The starting design is an antibody Fv modelled against a ubiquitin-like domain-containing protein from Wallemia.

Target sequence: MAENSETNANDGKVNLKVAYSQGGSEDEIQFSVKPTTKLGKIFAAFCQRTGQDPATVRFTFNGDRLEADDTVKQHEIEDDDQIQAHVAQIGGQ

Starting design: VH: EVQLVESGGGLVQPGGSLRLSCAASGFTSDDDDVHWVRQAPGKGLEWVASIHLETGARSYADSVKGRFTISADTSKNTAYLQMNSLRAEDTAVYYCARFPQRYYDRSGRYIPLGTYWGQGTLVTVSS VL: DIQMTQSPSSLSASVGDRVTITCRASQSIYNYLAWYQQKPGKAPKLLIYSASTLQSGVPSRFSGSRSGTDFTLTISSLQPEDFATYYCQQQHRAPWTFGQGTKVEIK

Modelled complex:
Amino acid sequence: MAENSETNANDGKVNLKVAYSQGGSEDEIQFSVKPTTKLGKIFAAFCQRTGQDPATVRFTFNGDRLEADDTVKQHEIEDDDQIQAHVAQIGGQ
Amino acid sequence: EVQLVESGGGLVQPGGSLRLSCAASGFTSDDDDVHWVRQAPGKGLEWVASIHLETGARSYADSVKGRFTISADTSKNTAYLQMNSLRAEDTAVYYCARFPQRYYDRSGRYIPLGTYWGQGTLVTVSS
Amino acid sequence: DIQMTQSPSSLSASVGDRVTITCRASQSIYNYLAWYQQKPGKAPKLLIYSASTLQSGVPSRFSGSRSGTDFTLTISSLQPEDFATYYCQQQHRAPWTFGQGTKVEIK
Repeated sequence: MAENSETNANDGKVNLKVAYSQGGSEDEIQFSVKPTTKLGKIFAAFCQRTGQDPATVRFTFNGDRLEADDTVKQHEIEDDDQIQAHVAQIGGQ
Repeated sequence: EVQLVESGGGLVQPGGSLRLSCAASGFTSDDDDVHWVRQAPGKGLEWVASIHLETGARSYADSVKGRFTISADTSKNTAYLQMNSLRAEDTAVYYCARFPQRYYDRSGRYIPLGTYWGQGTLVTVSS
Repeated sequence: DIQMTQSPSSLSASVGDRVTITCRASQSIYNYLAWYQQKPGKAPKLLIYSASTLQSGVPSRFSGSRSGTDFTLTISSLQPEDFATYYCQQQHRAPWTFGQGTKVEIK
């Protein structure tokens, strides 16, 4: 059966992306989280999947720096919104 | 004790679709990752997809990107693999696996302390 | 993607032999390497994680080591139940790739 417009009533979860660029390549990881989810959980899952040291990555949303104890709701992050991960640049000066 | 049971395998024609399920019983954690790993007849193990249950963070092998979608319903302790546009080379036994409770090391990195695997479900893509 | 090159693809051995299987990663994966054992018709079983840490319940004749991007699984004295196929898997970053496998057979 085809899903209808009710797919937008997502049991309280927010679909977001974390985008990053390293060595000139662009990529992103998709997440599905509750509005009350602490951003640190997202950061940890991102770093685990990309092999990044958490201490070396900064995260921003609409230019604002995000902190691990903040929540998705606190920053009003909504469906299809994008968090930017600032990953150390290899070989850059 | 955690037990995983895959289901949803079967015979399907090329271009068809199947949805696999991985149901867990026993104590589980939303900090677990669920993986799908497949094995074609007589061949080695191939990682297919994974999802982190709490955050929905997900990744796919290049061979399945755009055709397969991994998802989870933590209220039912079940992960799913939706397989669309199936091809003969997708014929395999599909295993699900969960890494149990993650332990934090001093650097904050995930350290798996064990792995639970299901028994596998066979998917055959044939005319 | 990180490629895992496993060798040999197969070997024949007798009970009591010392068996060595190697995996090489195409780039650094630090110690994030697991070894699995698989018997016909069964799911893989985790033997070693973090390159050298033995999973609970796994016999001490199994050991793992790392030198740079080269990883070794050693069975110090092969037992009848050790005839199986062995796989390595890198766990550093997605995609979580496996080596091609090493089948250990009865000579």

Numbering runs sequentially along each chain; binder residues are marked VH or VL, and unmarked residues belong to the target. CDR-H2 lies along the strand spanning Gln30 to Val33. On the nearby helix, Lys41 pairs with VH Asp31 and VH Glu54, while Arg49 is surrounded by CDR-H2 and CDR-L3.

All structures and outcomes here are model predictions, not experimental results. Each variant is made from, and compared with, the best design so far, called the incumbent.

## VL 92

What does VL p.His92Phe do in CDR-L3?

Prediction: The calculation favors it, and it becomes the incumbent. Both rings rest against Gly51, in the loop after the helix. Glycine leaves the backbone exposed, and a larger, nonpolar ring may cover it better.

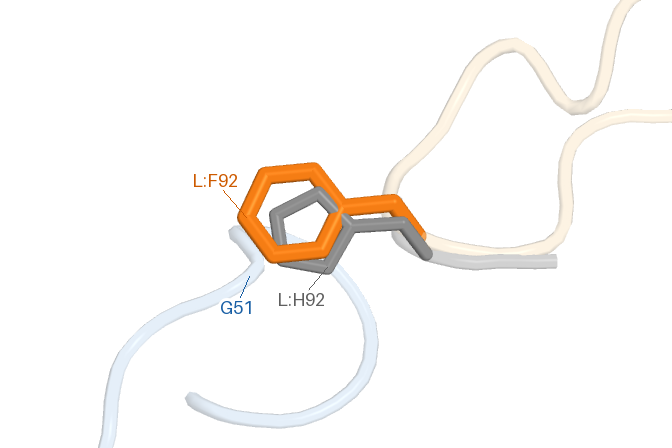
VL p.His92Phe beside Gly51, with the old side chain gray, the new one orange and target residues blue. Here and below, any dashes link polar atoms that lie close in one sampled model; the text goes by what most predictions agree on, which may be fewer bonds.

## VH 57 and 59

How does CDR-H2 respond to VH p.Ala57Leu + p.Ser59Tyr?

Prediction: The variant is strongly disfavored by the calculation. VH Ala57 sat against Phe31 and Arg49, and VH Ser59 grazed Arg49. With both enlarged, no reliable pose emerges. Crowding is plausible, though either mutation could be responsible.

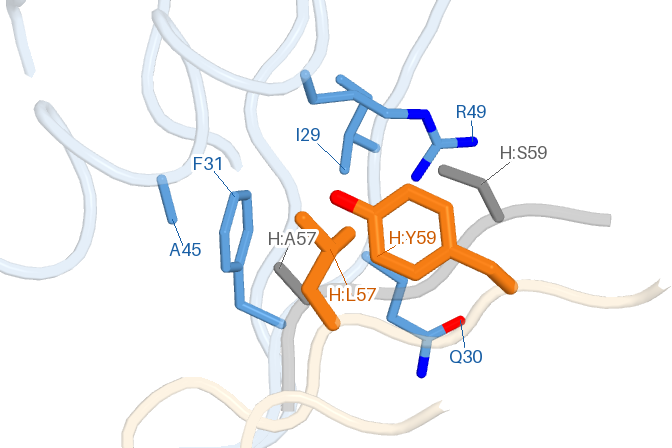
VH p.Ala57Leu + p.Ser59Tyr with Gln30, Phe31, Ala45 and Arg49.

## VH 31 and VL 93

What follows from VH p.Asp31Tyr + VL p.Arg93Trp?

Prediction: Binding is predicted to weaken greatly. In CDR-H1, VH Asp31 has no persistent contact in this incumbent, and tyrosine only brushes Lys41. VL Trp93 keeps the arginine's contact with Thr50 and adds Gln22, while VH Arg102 gains a backbone hydrogen bond with Gln48. These contacts do not explain the decline.

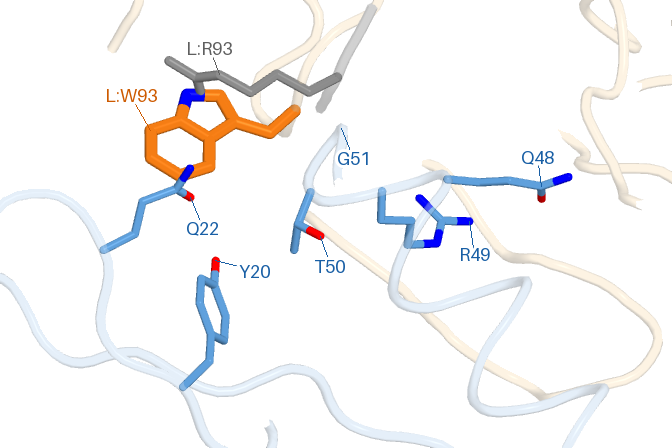
VL p.Arg93Trp with Tyr20, Gln22, Arg49, Thr50 and Gly51.

## VH 59 and 99

How does VH p.Ser59Thr + p.Phe99Val fare?

Prediction: It outperforms the incumbent in silico and replaces it. Threonine, a methyl group larger, settles against Arg49, which serine only grazed. Neither residue at VH 99, in CDR-H3, touches the target consistently.

Elsewhere, VH Gln101 gains a hydrogen bond to Gln48, VH Tyr103 reaches Gly40 and VH Thr55 reaches Ile42. The hydrogen bonds from VH Ser50 and VH Ala57 to Arg49 disappear, as does the VH Glu54 salt bridge to Lys41. The smaller valine may let CDR-H3 resettle, but neither mutation can be credited alone.

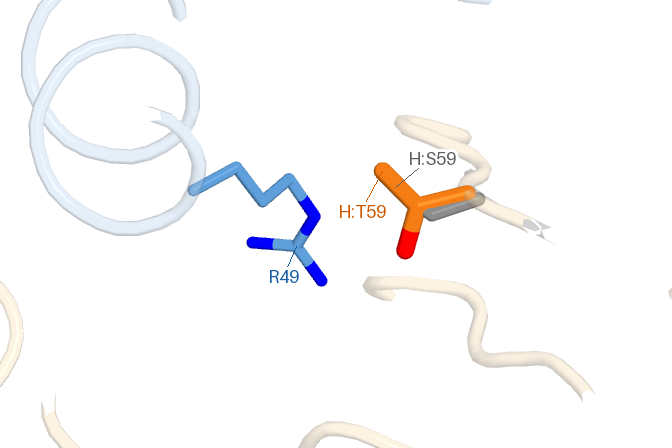
VH p.Ser59Thr beside Arg49.

## VH 57

What is the effect of VH p.Ala57Tyr?

Prediction: It is predicted to be severely deleterious. Alanine fitted against Phe31 and Arg49, whereas tyrosine leaves the complex without a dependable pose. The space between strand and helix is probably too tight for a ring.

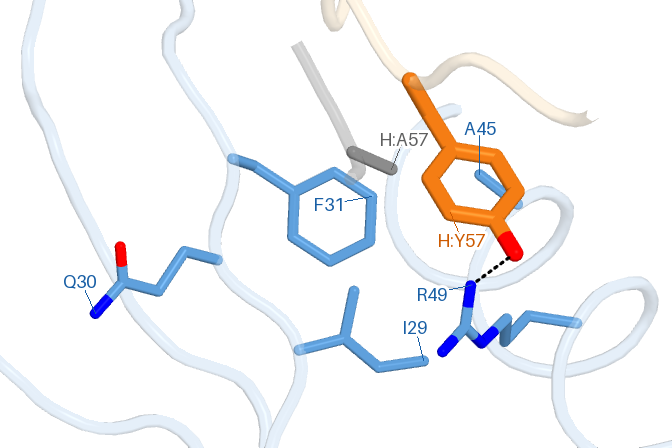
VH p.Ala57Tyr with Ile29, Phe31, Ala45 and Arg49.

## VH 33 and 58

What happens with VH p.Asp33Glu + p.Arg58Tyr?

Prediction: The modelled interaction gets much weaker. Glutamate preserves the CDR-H1 salt bridge to Arg49, but VH Tyr58 only skims Gln30 and Arg49, losing the arginine's backbone hydrogen bond with Gln30. The binder shifts, separating VH Thr59 from Arg49, VH Arg109 from Asp53 and VH Tyr110 from Ala45. Either the longer acid or the new ring could upset the alignment.

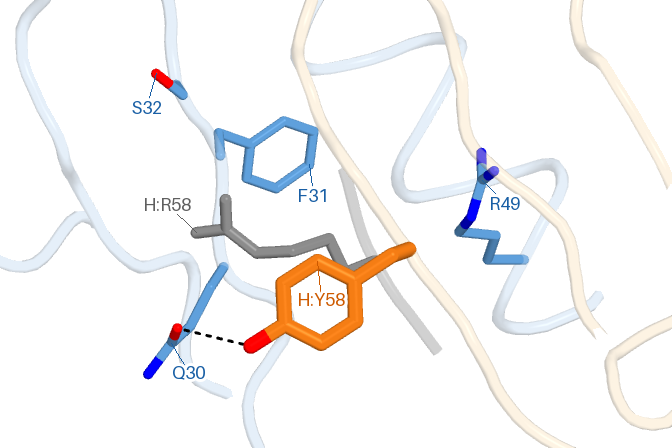
VH p.Arg58Tyr with Gln30, Phe31, Ser32 and Arg49.

## VH 51

Does VH p.Ile51Val change anything?

Prediction: It is predicted to be neutral, so the incumbent stays. Both residues make only glancing contact with Arg49, although VH Thr55 loses touch with Val33. This CDR-H2 position seems peripheral enough to spare a carbon.

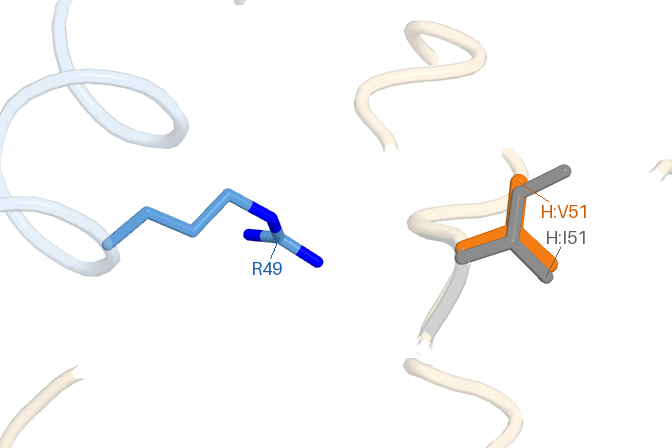
VH p.Ile51Val near Arg49.

## VH 31 and VL 96

What comes of VH p.Asp31Glu + VL p.Trp96Val?

Prediction: The pair underperforms in silico. VH Asp31 forms a salt bridge with Lys41 in this incumbent, but glutamate scarcely reaches it. VH Glu54 takes up that pairing, and VH Tyr110 leaves Lys41. VL Trp96 covered Gln48 and Arg49, whereas valine, probably too short, holds no lasting contact. Either loss could matter.

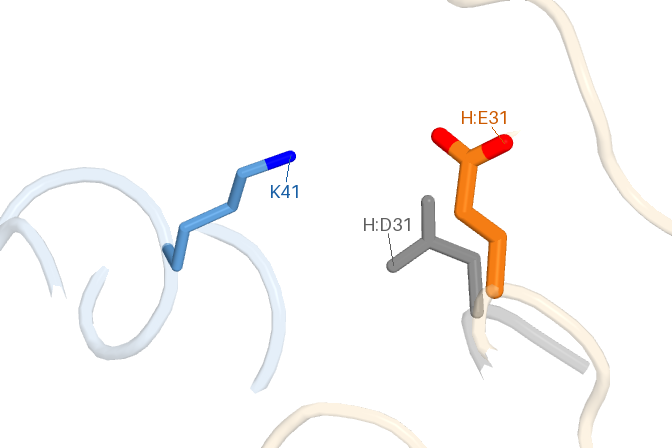
VH p.Asp31Glu near Lys41.

## VH 56

How does the calculation treat VH p.Gly56Arg?

Prediction: It disfavors the mutation. Glycine lightly touched Gln30, Phe31 and Ser32. Arginine lies against Ser32 and forms a salt bridge with Glu6, but approaches the like-charged Lys13. VL Ala94 gains packing against Arg49, while VH Arg58 loses Gln30 and VL Arg93 loses Thr50. Repulsion and disturbed strand pairing may outweigh the new bridge.

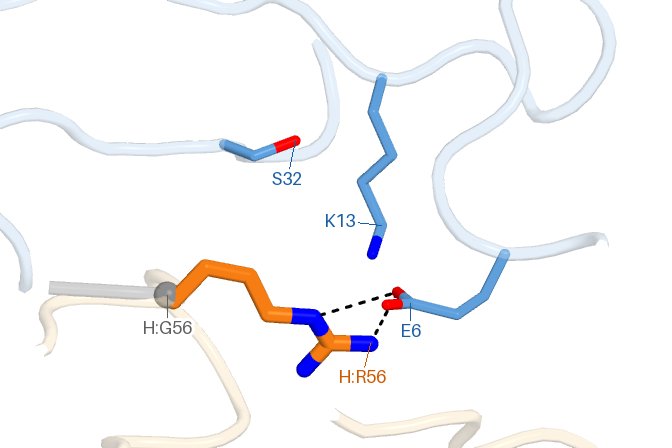
VH p.Gly56Arg with Glu6, Lys13 and Ser32.

## VH 55 and 110

Where does VH p.Thr55Leu + p.Tyr110Thr lead?

Prediction: To weaker modelled binding. Leucine keeps threonine's contacts with Phe31, Val33, Lys41 and Ile42, and its backbone hydrogen bond with Ser32. In CDR-H3, VH Thr110 trades the ring's coverage of Lys41, Ala44 and Ala45 for a hydrogen bond to Gln48. VH Glu54 pairs with Lys41, and VH Arg58 loses packing against Gln30. Uncovering the helix is a plausible cost, though that mutation is not isolated.

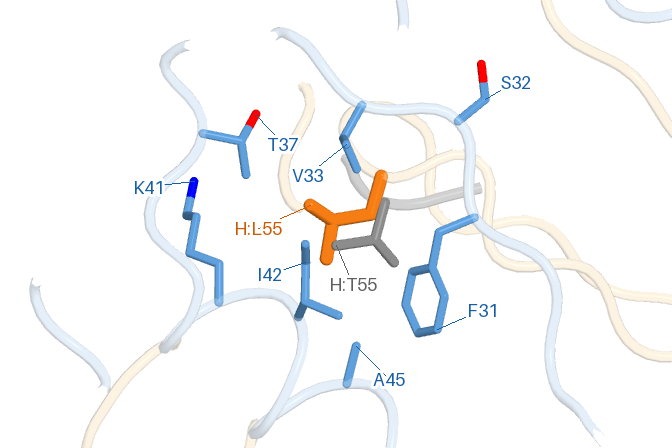
VH p.Thr55Leu with Phe31, Ser32, Val33, Lys41 and Ile42.

## VH 52 and VL 94

What about VH p.His52Lys + VL p.Ala94Pro?

Prediction: The variant falls far behind in silico. VH His52 rested on Ala45, and VL Ala94 shared a backbone hydrogen bond with Arg49. No convincing pose remains. Lysine brings positive charge toward an already basic helix, and proline lacks a backbone NH; either could be disruptive.

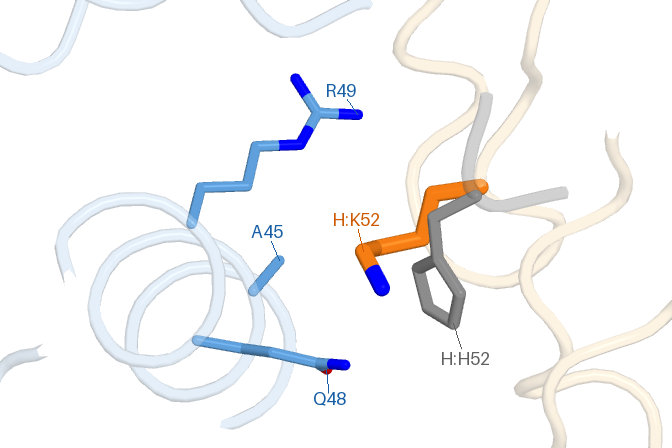
VH p.His52Lys with Ala45, Gln48 and Arg49.

## VH 33 and 110

What does the model make of VH p.Asp33Tyr + p.Tyr110Lys?

Prediction: It expects much weaker binding. The mutations remove the acid paired with Arg49 and replace the ring over Lys41, Ala44 and Ala45 with a positive charge. The pose becomes uncertain, so poorer charge matching is only a possible explanation.

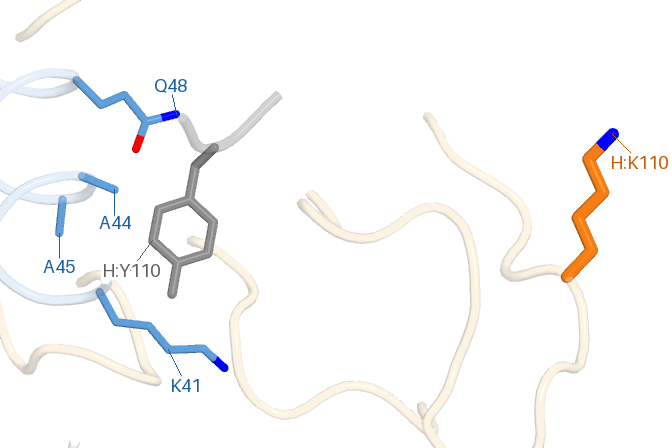
VH p.Tyr110Lys, overlaid on the incumbent's pose, with Lys41, Ala44, Ala45 and Gln48.

## VH 57

How does VH p.Ala57Thr compare?

Prediction: The calculation strongly disfavors it. Alanine's close fit against Phe31 and Arg49 gives way to faint contacts with these and Ile29, Gln30 and Ala45. The pose moves, parting VH Asp33 from Arg49 and VH Arg58 from Gln30. Together with the leucine and tyrosine variants, this suggests that even modest extra bulk does not fit.

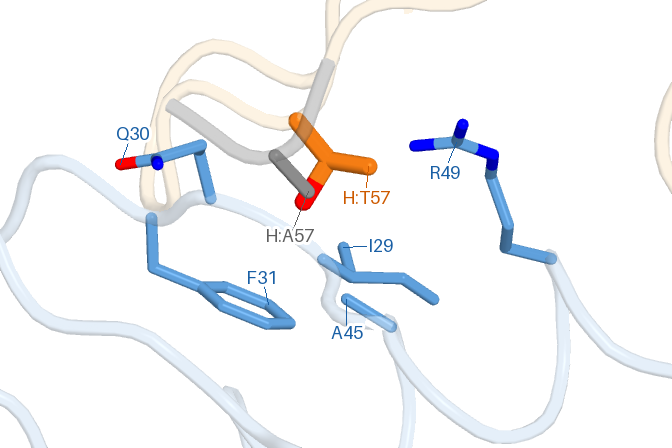
VH p.Ala57Thr with Ile29, Gln30, Phe31, Ala45 and Arg49.

## VH 59

What results from VH p.Thr59Val?

Prediction: The modelled interaction is essentially unchanged, and the mutation is not kept. Valine retains the Arg49 contact and adds Ile29, while VH Thr55 loses Val33. A compact, branched shape seems to matter more here than a hydroxyl.

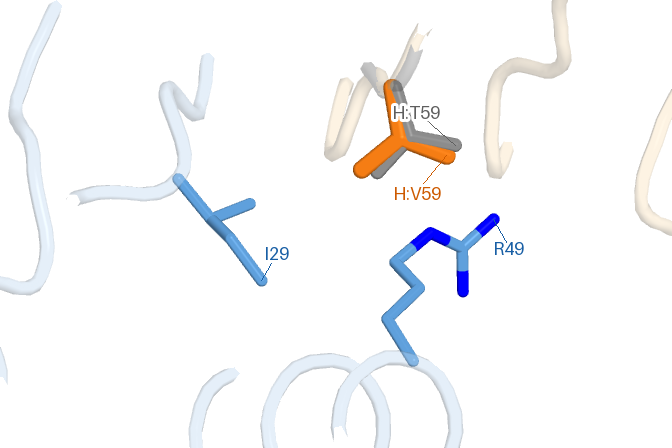
VH p.Thr59Val with Ile29 and Arg49.

## VH 55

What does VH p.Thr55Val bring?

Prediction: It performs about as well as the incumbent in silico, without displacing it. Valine keeps the contacts with Phe31, Val33, Lys41 and Ile42 and the backbone bond with Ser32, though VH Glu54 slips off Lys41. The hydroxyl appears dispensable in this largely nonpolar niche.

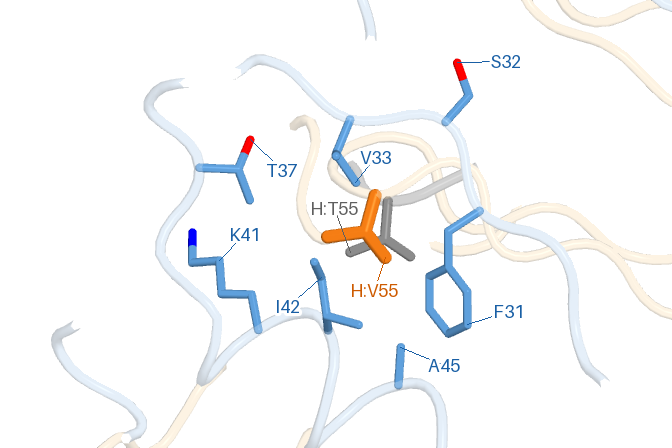
VH p.Thr55Val with Phe31, Ser32, Val33, Lys41 and Ile42.

## VH 107 and 108

How does CDR-H3 respond to VH p.Ser107Ala + p.Gly108Leu?

Prediction: The pair is predicted to be neutral and is not carried forward. Alanine, like serine, just brushes Pro54. Where glycine skimmed Ala44 and Pro54, leucine rests against Gly40, Pro54 and Ala68. VH Tyr103 exchanges packing against Gly40 for a hydrogen bond to its backbone. The added contact brings no evident benefit.

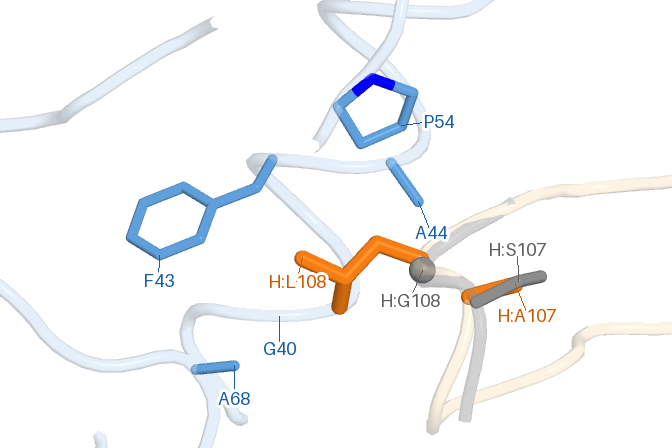
VH p.Ser107Ala + p.Gly108Leu with Gly40, Ala44, Pro54 and Ala68.

## What the target wants

The best design carries VL p.His92Phe + VH p.Ser59Thr + VH p.Phe99Val. It far outperforms the start in silico, with a confidently modelled interface.

Final design: VH: EVQLVESGGGLVQPGGSLRLSCAASGFTSDDDDVHWVRQAPGKGLEWVASIHLETGARTYADSVKGRFTISADTSKNTAYLQMNSLRAEDTAVYYCARVPQRYYDRSGRYIPLGTYWGQGTLVTVSS VL: DIQMTQSPSSLSASVGDRVTITCRASQSIYNYLAWYQQKPGKAPKLLIYSASTLQSGVPSRFSGSRSGTDFTLTISSLQPEDFATYYCQQQFRAPWTFGQGTKVEIK

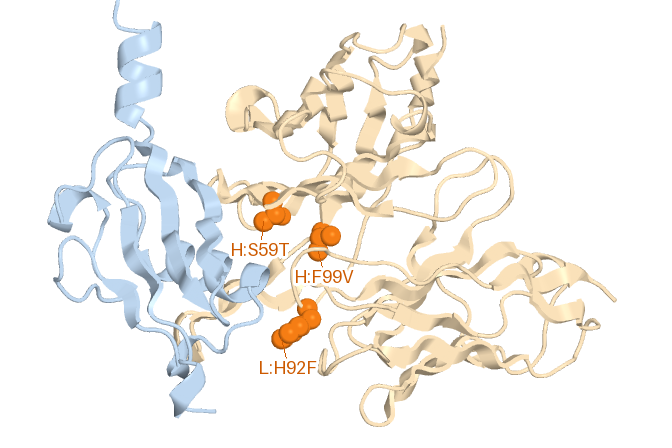
The final complex, with the target pale blue, the binder pale orange and side chains differing from the start as orange spheres.

Along the strand, the predictions favor CDR-H2 backbone pairing with Gln30 and Ser32, glycine at VH 56 and alanine at VH 57. Threonine or valine suits both VH 55, beside Phe31, and VH 59, beside Arg49.

Along the helix, the favored design places aspartates at VH 31 and VH 33 opposite Lys41 and Arg49. Rings at VH 52, VH 103, VH 110 and VL 96 cover its face, while VH Gln101 bonds to Gln48 and the VL Ala94 backbone to Arg49. Beyond it, phenylalanine at VL 92 is preferred to histidine over Gly51, and VH Arg109 pairs with Asp53. Support for the aspartates and helix-facing rings is less direct, resting on paired mutations or contacts alone.

The predictions argue against enlarging VH 57, placing arginine at VH 56 and, more tentatively, stripping rings from the helix or aiming positive charge at it. New contacts do not necessarily pay off, especially when they displace the strand pairing.